# Fitting an antibody to Cytophagia ClpS

A phenylalanine sits near the start of a helix in ClpS from Cytophagia, offering a greasy ring beside an acidic loop. In the starting antibody Fv, all three heavy-chain CDR loops met it. The structures and binding effects described here were computed, and none was measured in a laboratory.

Target: MRLSYKEQESVDVLEEVVEEDLCDLVVFNDDVNTFEHVINILMKVCKHSAEQAEQCTLLIHYKGKCTVKHGSFTELRPMCESILDAGITATVM

Starting design: VH: QVQLQQPGAELVKPGASVKLSCKASGYTITGFGMNWVKQRPGQGLEWIGNIFAAFSLTNYNERFKSKATLTVDTSSSTAYMQLSSLTSDDSAVYYCARHLGVSTGIGYWGQGTLVTVSA VL: EIVMTQAAPSVPVTPGESVSISCRSSKSLVNDVGNSLLYWFLQRPGQSPQLLIYRASKRASGVPDRFSGSGSGTAFTLRISRVEAEDVGVYYCLQTIQEPYTFGAGTKLELK

The predicted pose of the binder on its target:
Amino acid sequence: MRLSYKEQESVDVLEEVVEEDLCDLVVFNDDVNTFEHVINILMKVCKHSAEQAEQCTLLIHYKGKCTVKHGSFTELRPMCESILDAGITATVM
Amino acid sequence: QVQLQQPGAELVKPGASVKLSCKASGYTITGFGMNWVKQRPGQGLEWIGNIFAAFSLTNYNERFKSKATLTVDTSSSTAYMQLSSLTSDDSAVYYCARHLGVSTGIGYWGQGTLVTVSA
Amino acid sequence: EIVMTQAAPSVPVTPGESVSISCRSSKSLVNDVGNSLLYWFLQRPGQSPQLLIYRASKRASGVPDRFSGSGSGTAFTLRISRVEAEDVGVYYCLQTIQEPYTFGAGTKLELK
């Protein structure tokens, strides 16, 4: 089976299951933090470029969340804790 | 304390333009998006658009694309809306209103500027 | 464009009564994380709108607990228990799930 839609560039619906311990670090919006604070924390903790942090922050604004990093749970957990310590809602999924 | 200061009234002639100001204090204007809302006398609320100074991003309601232009002067902490080619239909109170945070919610309103278009 | 419908243009009330104001949307207001992006405002005579409820059910700071919001998806209710004279004004719902943001036409709360 094959899906044709542009965002996936011919991605199949059936993705191969990756056996690695691959997690997502997800940041959520809130009703208190500034754009600058979220951008700065993404650049500092996730090593985003300014452009990447801005794009993720806009996705957080419009969609409610953004995956900001992929990696193992061991890699992502300390990043998640740093984001939470900065007052921003985040989780590893 | 967050405050959005707007002049109380503007009297303008048909066909002219007016530039409405919204001075932000108690926070950094680039930290949040700023919305503009129209209210005709005795009528409901109509979203005009918003501007995100942090991203140089401006969004308009289709109905206002040819009427309104939104800008921000970060050095003076002031958002502006210019209304062009004024008619009596543009007579209304115009509010600026700030987003609550990084979400899309709206929570802080100016007191509004009454624009009266009169020959 | 999402249509927001407040079926009652006005609701008469006696102080001390409880009242509910309804708002319906033409499309689900639930975002990708499960929040309903529905907001309630009160506009008292001669004043700018004031936020009462955000995300359908959360009270804004300083808003008395006699105001509560409920509902999700496309149907929402603002409940005011023990109405007071200061609650008089026009109540608006707002959606921000998609642009253009749209308000309901308003429901005027009037004392009998």
């Amino acid at each position: 089976m094959r899906l044709s839609y542009k965002e996936q560039e011919s991605v199949d619906v059936l993705e191969e299951v990756v056996e690695e311990d691959l997690c997502d670090l997800v940041v959520f919006n809130d009703d208190v933090n500034t754009f600058e604070h979220v951008i700065n924390i993404l650049m500092k903790v996730c090593k985003h470029s300014a452009e990447q942090a801005e794009q993720c922050t806009l996705l957080i604004h419009y969609k409610g969340k953004c995956t900001v990093k992929h990696g193992s749970f061991t890699e992502l957990r300390p990043m998640c804790e740093s984001i939470l310590d900065a007052g921003i809602t985040a989780t590893v999924m | 304390q967050v405050q959005l200061q707007q002049p109380g009234a503007e009297l303008v002639k048909p066909g002219a333009s007016v530039k409405l100001s919204c001075k932000a204090s108690g926070y950094t204007i680039t930290g949040f998006g700023m919305n503009w809302v129209k209210q005709r006398p005795g009528q409901g609320l109509e979203w005009i658009g918003n501007i995100f100074a942090a991203f140089s991003l401006t969004n308009y309601n289709e109905r206002f694309k040819s009427k309104a232009t939104l800008t921000v002067d970060t050095s003076s902490s002031t958002a502006y809306m210019q209304l062009s080619s004024l008619t009596s239909d543009d007579s209304a109170v115009y509010y600026c209103a700030r987003h609550l945070g990084v979400s899309t919610g709206i929570g802080y309103w100016g007191q509004g500027t009454l624009v009266t278009v009169s020959a | 464009e999402i249509v927001m419908t407040q079926a009652a243009p006005s609701v008469p009330v006696t102080p001390g009564e409880s009242v509910s104001i309804s708002c319906r949307s033409s499309k689900s207001l639930v975002n990708d994380v499960g929040n309903s992006l529905l907001y309630w405002f009160l506009q008292r005579p001669g004043q700018s709108p004031q936020l009462l409820i955000y995300r359908a059910s959360k009270r804004a700071s300083g808003v008395p607990d006699r105001f509560s919001g409920s509902g999700s998806g496309t149907a929402f209710t603002l409940r005011i228990s023990r109405v007071e004279a200061e609650d008089v004004g026009v109540y608006y719902c707002l959606q921000t799930i998609q642009e253009p943001y749209t308000f309901g036409a308003g429901t005027k709360l009037e004392l009998k």

That phenylalanine is target Phe35. Binder residues are labelled HC or LC, for heavy or light chain, and numbered sequentially along each chain. Every trial was compared with the parent, the best design up to that point.

## HC Thr104Ala

HC Thr104Ala, in CDR-H3, sharply decreased predicted affinity. The threonine had rested against target His61, whereas alanine hardly reached it. LC Glu99 gained a hydrogen bond to target Tyr62, but that apparently could not make up for the lost packing.

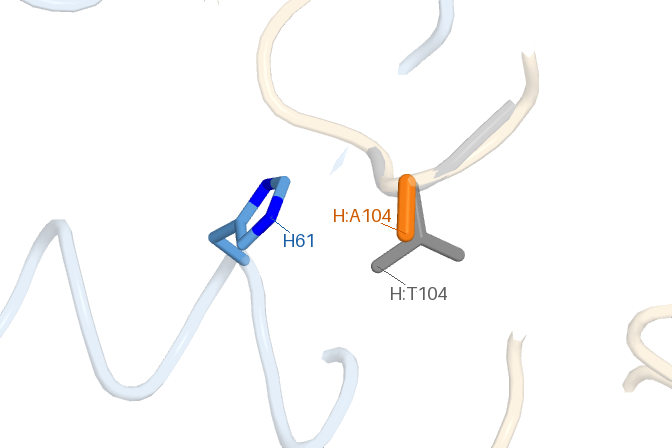
HC Thr104Ala beside target His61, with the old side chain in gray, the new one in orange and target residues in blue. Only one of the repeated predictions is pictured each time, with dashes for its possible hydrogen bonds; the description keeps to bonds found in a majority of the models.

## HC Ser103His and LC Glu99Trp

Pairing HC Ser103His in CDR-H3 with LC Glu99Trp in CDR-L3 made the design far less likely to bind, by the model. The serine had lain against target Asn29 and formed hydrogen bonds with Asp30, Asp31 and His61, while the glutamate only grazed target Tyr62. The variant could not be placed reliably. Crowding at the serine's position is plausible, but neither substitution was tested alone.

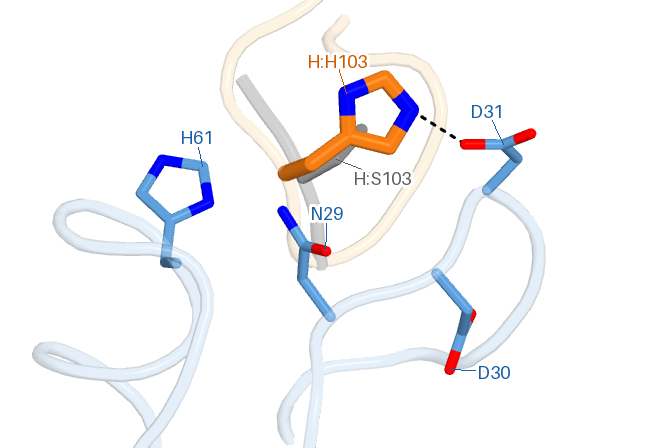
HC Ser103His with target Asn29, Asp30, Asp31 and His61.

## HC Gly31Lys and LC Asp32Glu

HC Gly31Lys in CDR-H1, together with LC Asp32Glu in CDR-L1, underperformed badly in silico. Lysine kept the glycine's backbone hydrogen bond to target Phe35 and added packing on Thr34 and Glu36. Glutamate, like aspartate, only brushed target Lys63 and Lys65. Elsewhere, HC Phe55 lost touch with target Thr57, but these contacts do not explain so large a drop.

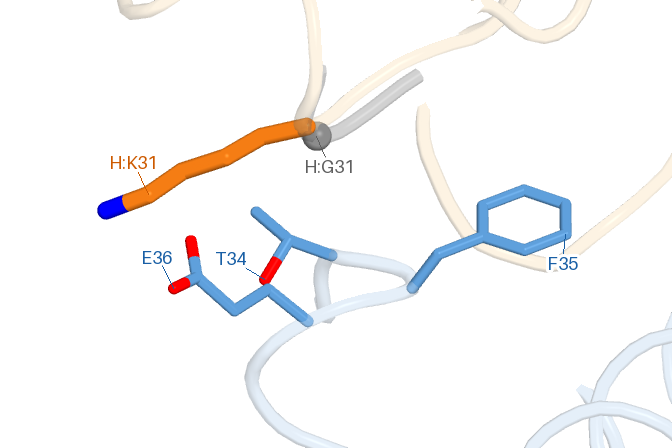
HC Gly31Lys with target Thr34, Phe35 and Glu36.

## HC Thr104Leu

The CDR-H3 substitution HC Thr104Leu was expected to hurt. Leucine kept the packing on target His61 and extended it to Tyr62, while HC Phe52 gained contact with target Tyr62 and HC Ala54 with target Phe35. More contact did not mean a better prediction, perhaps because the longer side chain fitted awkwardly.

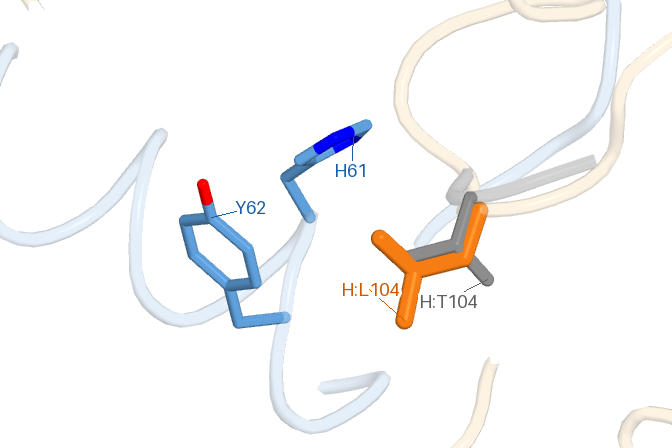
HC Thr104Leu with target His61 and Tyr62.

## HC Gly101His

With HC Gly101His in CDR-H3, predicted affinity decreased steeply. The glycine had skimmed the target loop from Asp30 to Asn33, and the variant had no dependable pose. Glycine takes little room and permits unusual backbone angles, so it can matter even where it touches little.

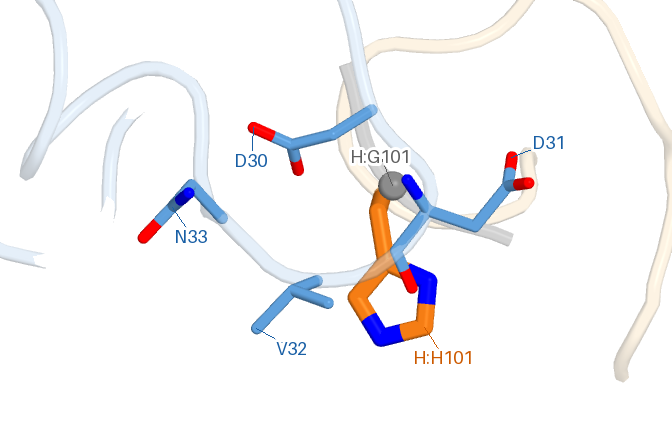
HC Gly101His with target Asp30, Asp31, Val32 and Asn33.

## HC Phe32His and HC His99Leu

Combining HC Phe32His in CDR-H1 with HC His99Leu in CDR-H3 was expected to hurt severely. In the parent, the phenylalanine leaned on target Thr34 and the histidine on target His61. No trustworthy complex emerged afterward. One ring had become more polar and the other had been removed, and either change could have been responsible.

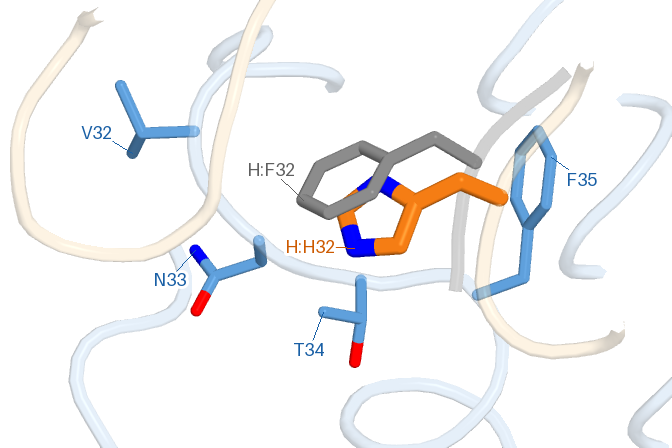
HC Phe32His with target Val32, Asn33, Thr34 and Phe35.

## HC Thr28Ala

HC Thr28Ala, in CDR-H1, left predicted affinity essentially unchanged. Neither side chain made lasting contact with the target, which probably explains the indifference. The threonine was retained.

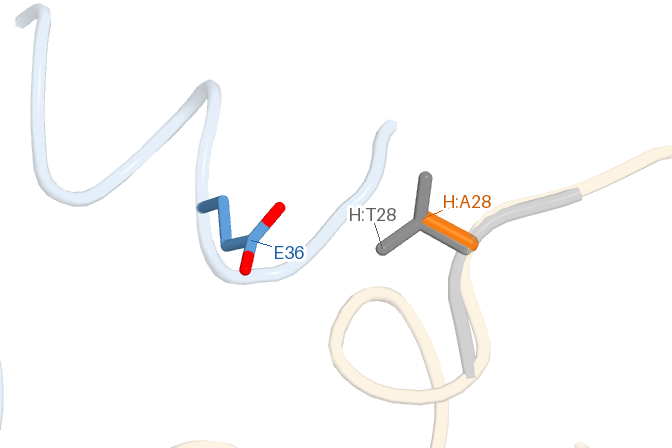
HC Thr28Ala shown with target Glu36.

## HC Phe55Met

A design carrying HC Phe55Met in CDR-H2 was much less likely to bind, by the model. The ring had covered target Phe35, Ile39, Glu54, Thr57 and Leu58. Methionine kept these except Thr57, and new contacts ran from HC Leu57 to target Leu58 and from LC Glu99 to target Tyr62. A flexible chain may fill this largely hydrophobic patch less well than a broad, rigid ring.

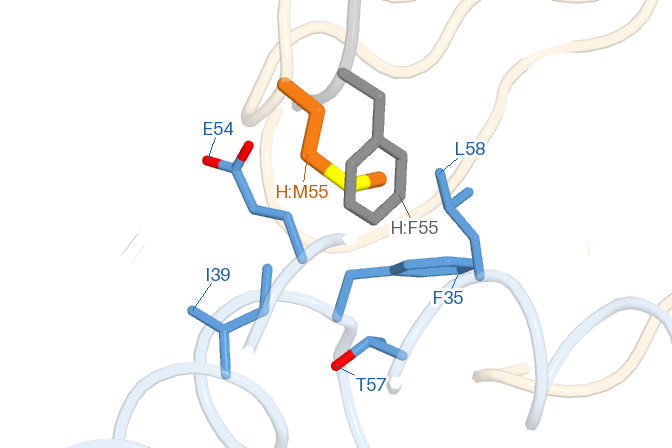
HC Phe55Met with target Phe35, Ile39, Glu54, Thr57 and Leu58.

## HC Phe32Arg

Predicted affinity decreased with HC Phe32Arg in CDR-H1. Packing on target Thr34 gave way to a hydrogen bond with the backbone of target Val32. That was seemingly a poor trade, since a polar bond must compete with water while a ring benefits from being buried.

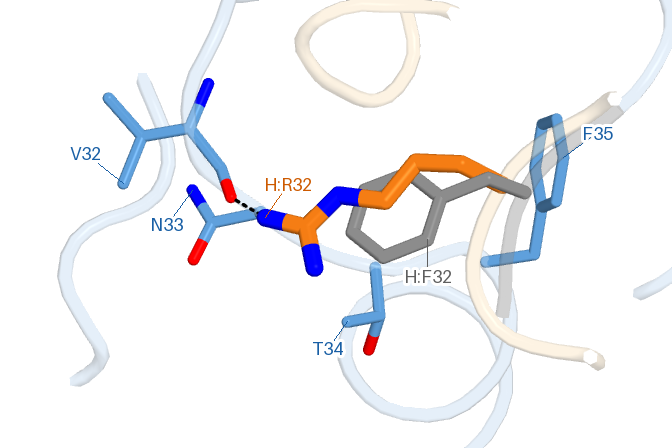
HC Phe32Arg with target Val32, Asn33, Thr34 and Phe35.

## LC Asp32Ser

LC Asp32Ser, in CDR-L1, underperformed the parent in silico. The aspartate had made only glancing contact with target Lys63 and Lys65, and serine formed a hydrogen bond to the Lys63 backbone. Losing a negative charge near lysines may have cost more, though charge cannot be the whole story if glutamate contributed to the earlier paired drop.

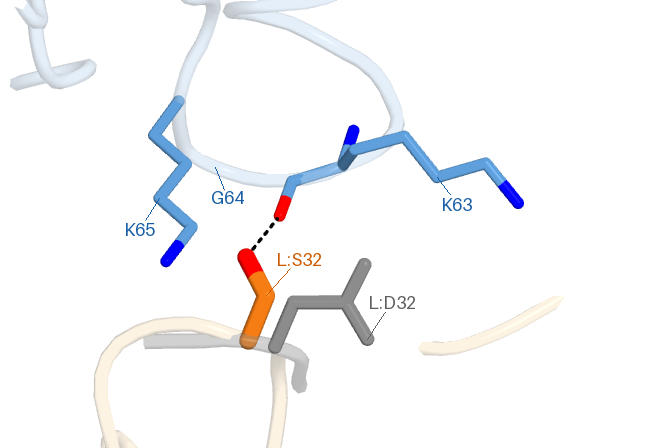
LC Asp32Ser with target Lys63, Gly64 and Lys65.

## HC Thr104Asn and LC Arg55Leu

HC Thr104Asn in CDR-H3 plus LC Arg55Leu in CDR-L2 greatly decreased predicted affinity. The threonine had packed on target His61, and the arginine had formed a salt bridge with target Asp31. Leucine cannot make that bridge and asparagine is more polar than threonine, but the variant's pose was too uncertain to show what either did.

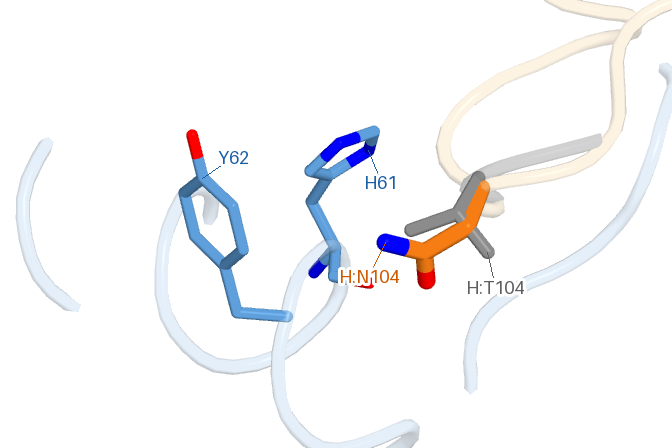
HC Thr104Asn with target His61 and Tyr62.

## HC Thr104Pro

HC Thr104Pro, in CDR-H3, increased predicted affinity and became the parent. Proline preserved the packing on target His61. HC Val102 now also packed on that histidine, while HC Ser103 lost its backbone hydrogen bond to it. Proline is compact, offers more surface than alanine and restricts the backbone, so it may have steadied the loop in a useful shape.

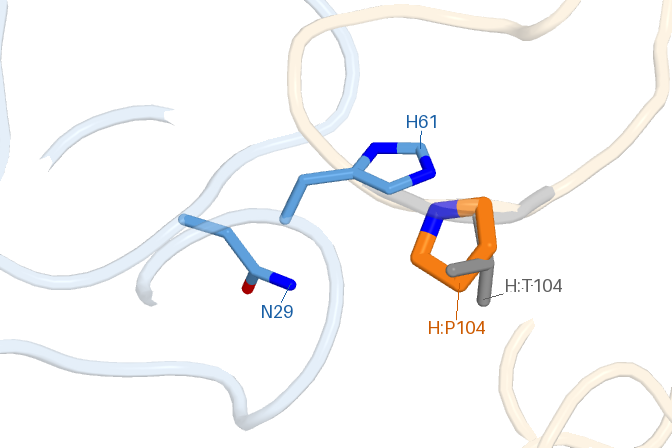
HC Thr104Pro with target Asn29 and His61.

## HC Val102Trp

HC Val102Trp, also in CDR-H3, outperformed the parent in silico and was carried forward. Valine had packed on target Asn29, Asn33, Phe35, Ile60 and His61. Tryptophan kept these, reached target Val27, Phe28, Asp30, Val38, Thr57 and Ile88, and hydrogen-bonded to the Thr57 backbone.

The backbone bond to target Asn33 disappeared and HC Ser103 gave up some contact with target Asn29 and Asp30, while HC Leu57 gained packing on target Leu58. The large indole ring appears to have filled a hydrophobic pocket that valine left partly empty.

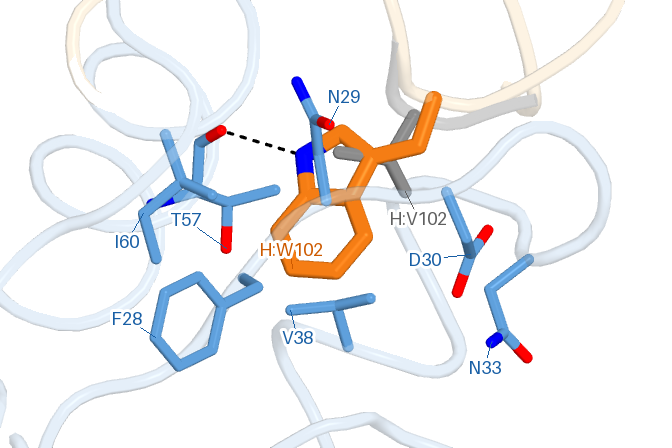
HC Val102Trp with target Phe28, Asn29, Asp30, Asn33, Val38, Thr57 and Ile60.

## HC Gly101Leu and HC Ser103Arg

Together, HC Gly101Leu and HC Ser103Arg in CDR-H3 left the design far less likely to bind, by the model. The glycine had lightly touched the target's acidic loop, and the serine had hydrogen-bonded to Asp30 and Asp31 within it. Although arginine would complement those charges, no reliable pose was found. Either larger side chain may have lacked room beside the tryptophan.

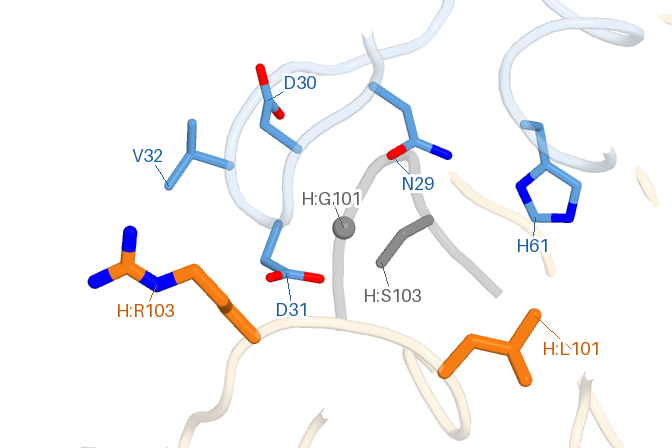
HC Ser103Arg and HC Gly101Leu, laid onto the parent's pose, with target Asn29, Asp30, Asp31, Val32 and His61.

## HC Phe52Leu and LC Val33Ala

HC Phe52Leu in CDR-H2 with LC Val33Ala in CDR-L1 was expected to help, and both passed into the next parent. Leucine stayed on target Phe35 but no longer reached His61. Alanine kept target Phe28 and Gly64 and let go of Lys65.

Nearby, LC Asn31 gained packing on target Lys63, and HC Trp102 and HC Ser103 made new hydrogen bonds to target Asp30. The tryptophan lost its bonds to the Asp30 and Thr57 backbones and its packing on His61. Smaller side chains may have let the interface resettle, but neither substitution can be credited alone.

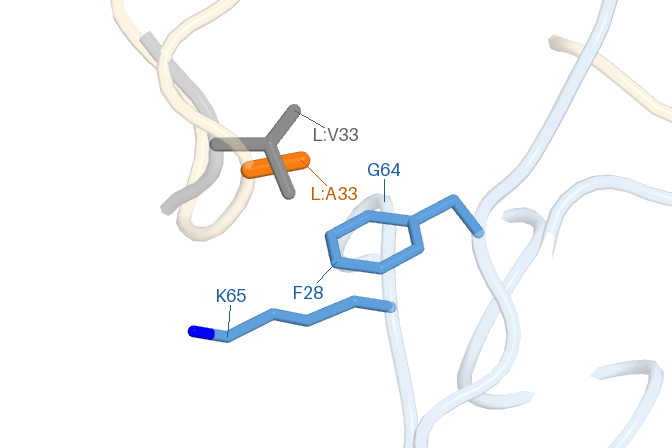
LC Val33Ala with target Phe28, Gly64 and Lys65.

## HC Gly101Gln

HC Gly101Gln, in CDR-H3, brought a large decrease in predicted affinity. Where glycine had sat lightly along target Asp30 to Asn33, glutamine yielded no convincing pose. Alongside the histidine and leucine variants, this suggests a need for glycine's small size or backbone freedom.

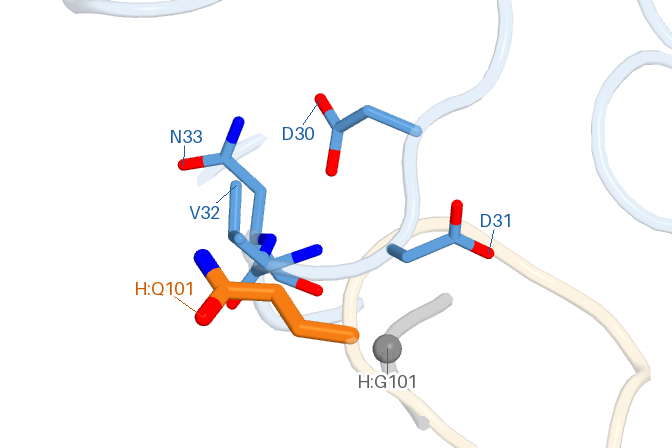
HC Gly101Gln, laid onto the parent's pose, with target Asp30, Asp31, Val32 and Asn33.

## HC Leu100Ile

The CDR-H3 substitution HC Leu100Ile performed on a par with the parent in silico. Both isomers packed on target Asp31, so the position of the branch seemed to matter little. Leucine stayed.

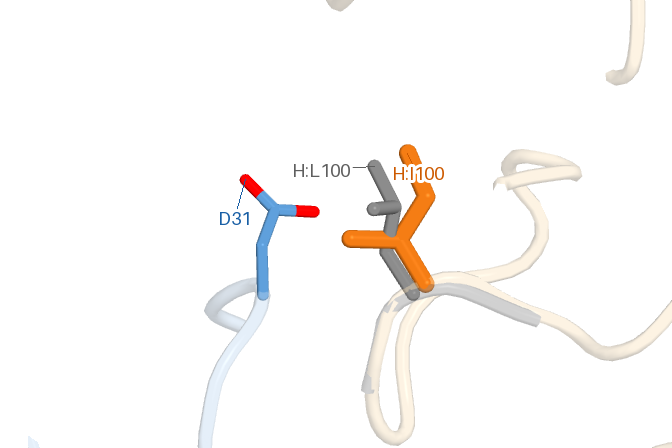
HC Leu100Ile with target Asp31.

## HC Phe55Arg and HC Leu100Ile

HC Phe55Arg in CDR-H2, combined with HC Leu100Ile in CDR-H3, was expected to hurt. Isoleucine again matched leucine's contact with target Asp31. Arginine formed a salt bridge with target Glu54 but abandoned Phe35, Ile39, Thr57 and Leu58. HC Ala54 also left target Phe35, and HC Trp102 rearranged its contacts around target Asp30, Thr57 and His61. Since isoleucine alone was neutral, the likely cause was trading hydrophobic coverage for a charge pair.

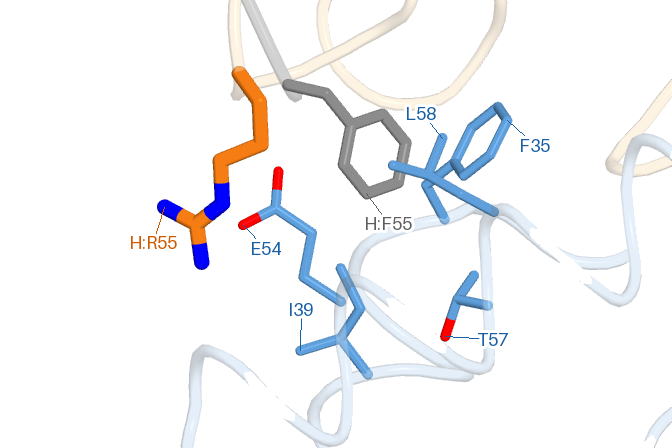
HC Phe55Arg with target Phe35, Ile39, Glu54, Thr57 and Leu58.

## The resulting design

The best design carried HC Phe52Leu, HC Val102Trp, HC Thr104Pro and LC Val33Ala. It far outperformed the starting design in silico, and its interface was modelled with confidence.

Final design: VH: QVQLQQPGAELVKPGASVKLSCKASGYTITGFGMNWVKQRPGQGLEWIGNILAAFSLTNYNERFKSKATLTVDTSSSTAYMQLSSLTSDDSAVYYCARHLGWSPGIGYWGQGTLVTVSA VL: EIVMTQAAPSVPVTPGESVSISCRSSKSLVNDAGNSLLYWFLQRPGQSPQLLIYRASKRASGVPDRFSGSGSGTAFTLRISRVEAEDVGVYYCLQTIQEPYTFGAGTKLELK

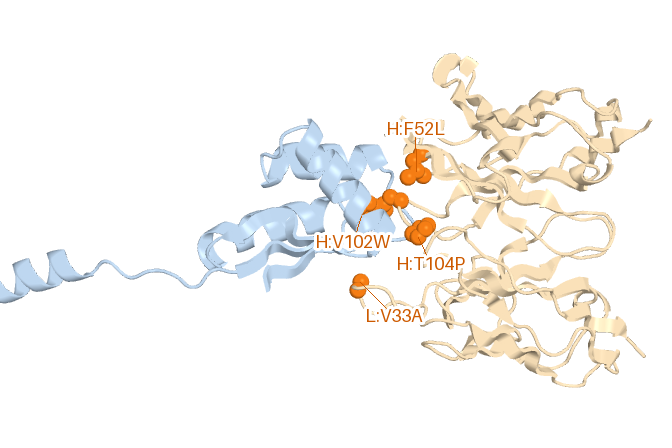
The whole final complex, with the target in pale blue, the binder in pale orange and side chains that differ from the start as orange spheres.

## What ClpS wants from a binder

The predictions favored aromatic side chains around target Phe35: tryptophan at HC 102 for the pocket lined by Val27, Val38 and Ile60, phenylalanine at HC 55 over Ile39 and Leu58, and phenylalanine at HC 32 against Thr34. Beside the tryptophan, they favored glycine at HC 101, serine at HC 103 for hydrogen bonds to target Asp30 and Asp31, and a compact proline at HC 104 against target His61.

At the edges, the preferred design kept LC Arg55 paired with target Asp31 and LC Asp32 near target Lys63 and Lys65. It also retained hydrogen bonds from HC Thr30, Gly31 and Asn59 to target Glu36, Phe35 and Tyr62, respectively. Smaller side chains at HC 52 and LC 33 were favored as a pair.

The predictions argued against adding bulk on either side of HC 102, replacing the rings at HC 32 or HC 55 with flexible or charged side chains, and assuming that an extra contact means a better fit.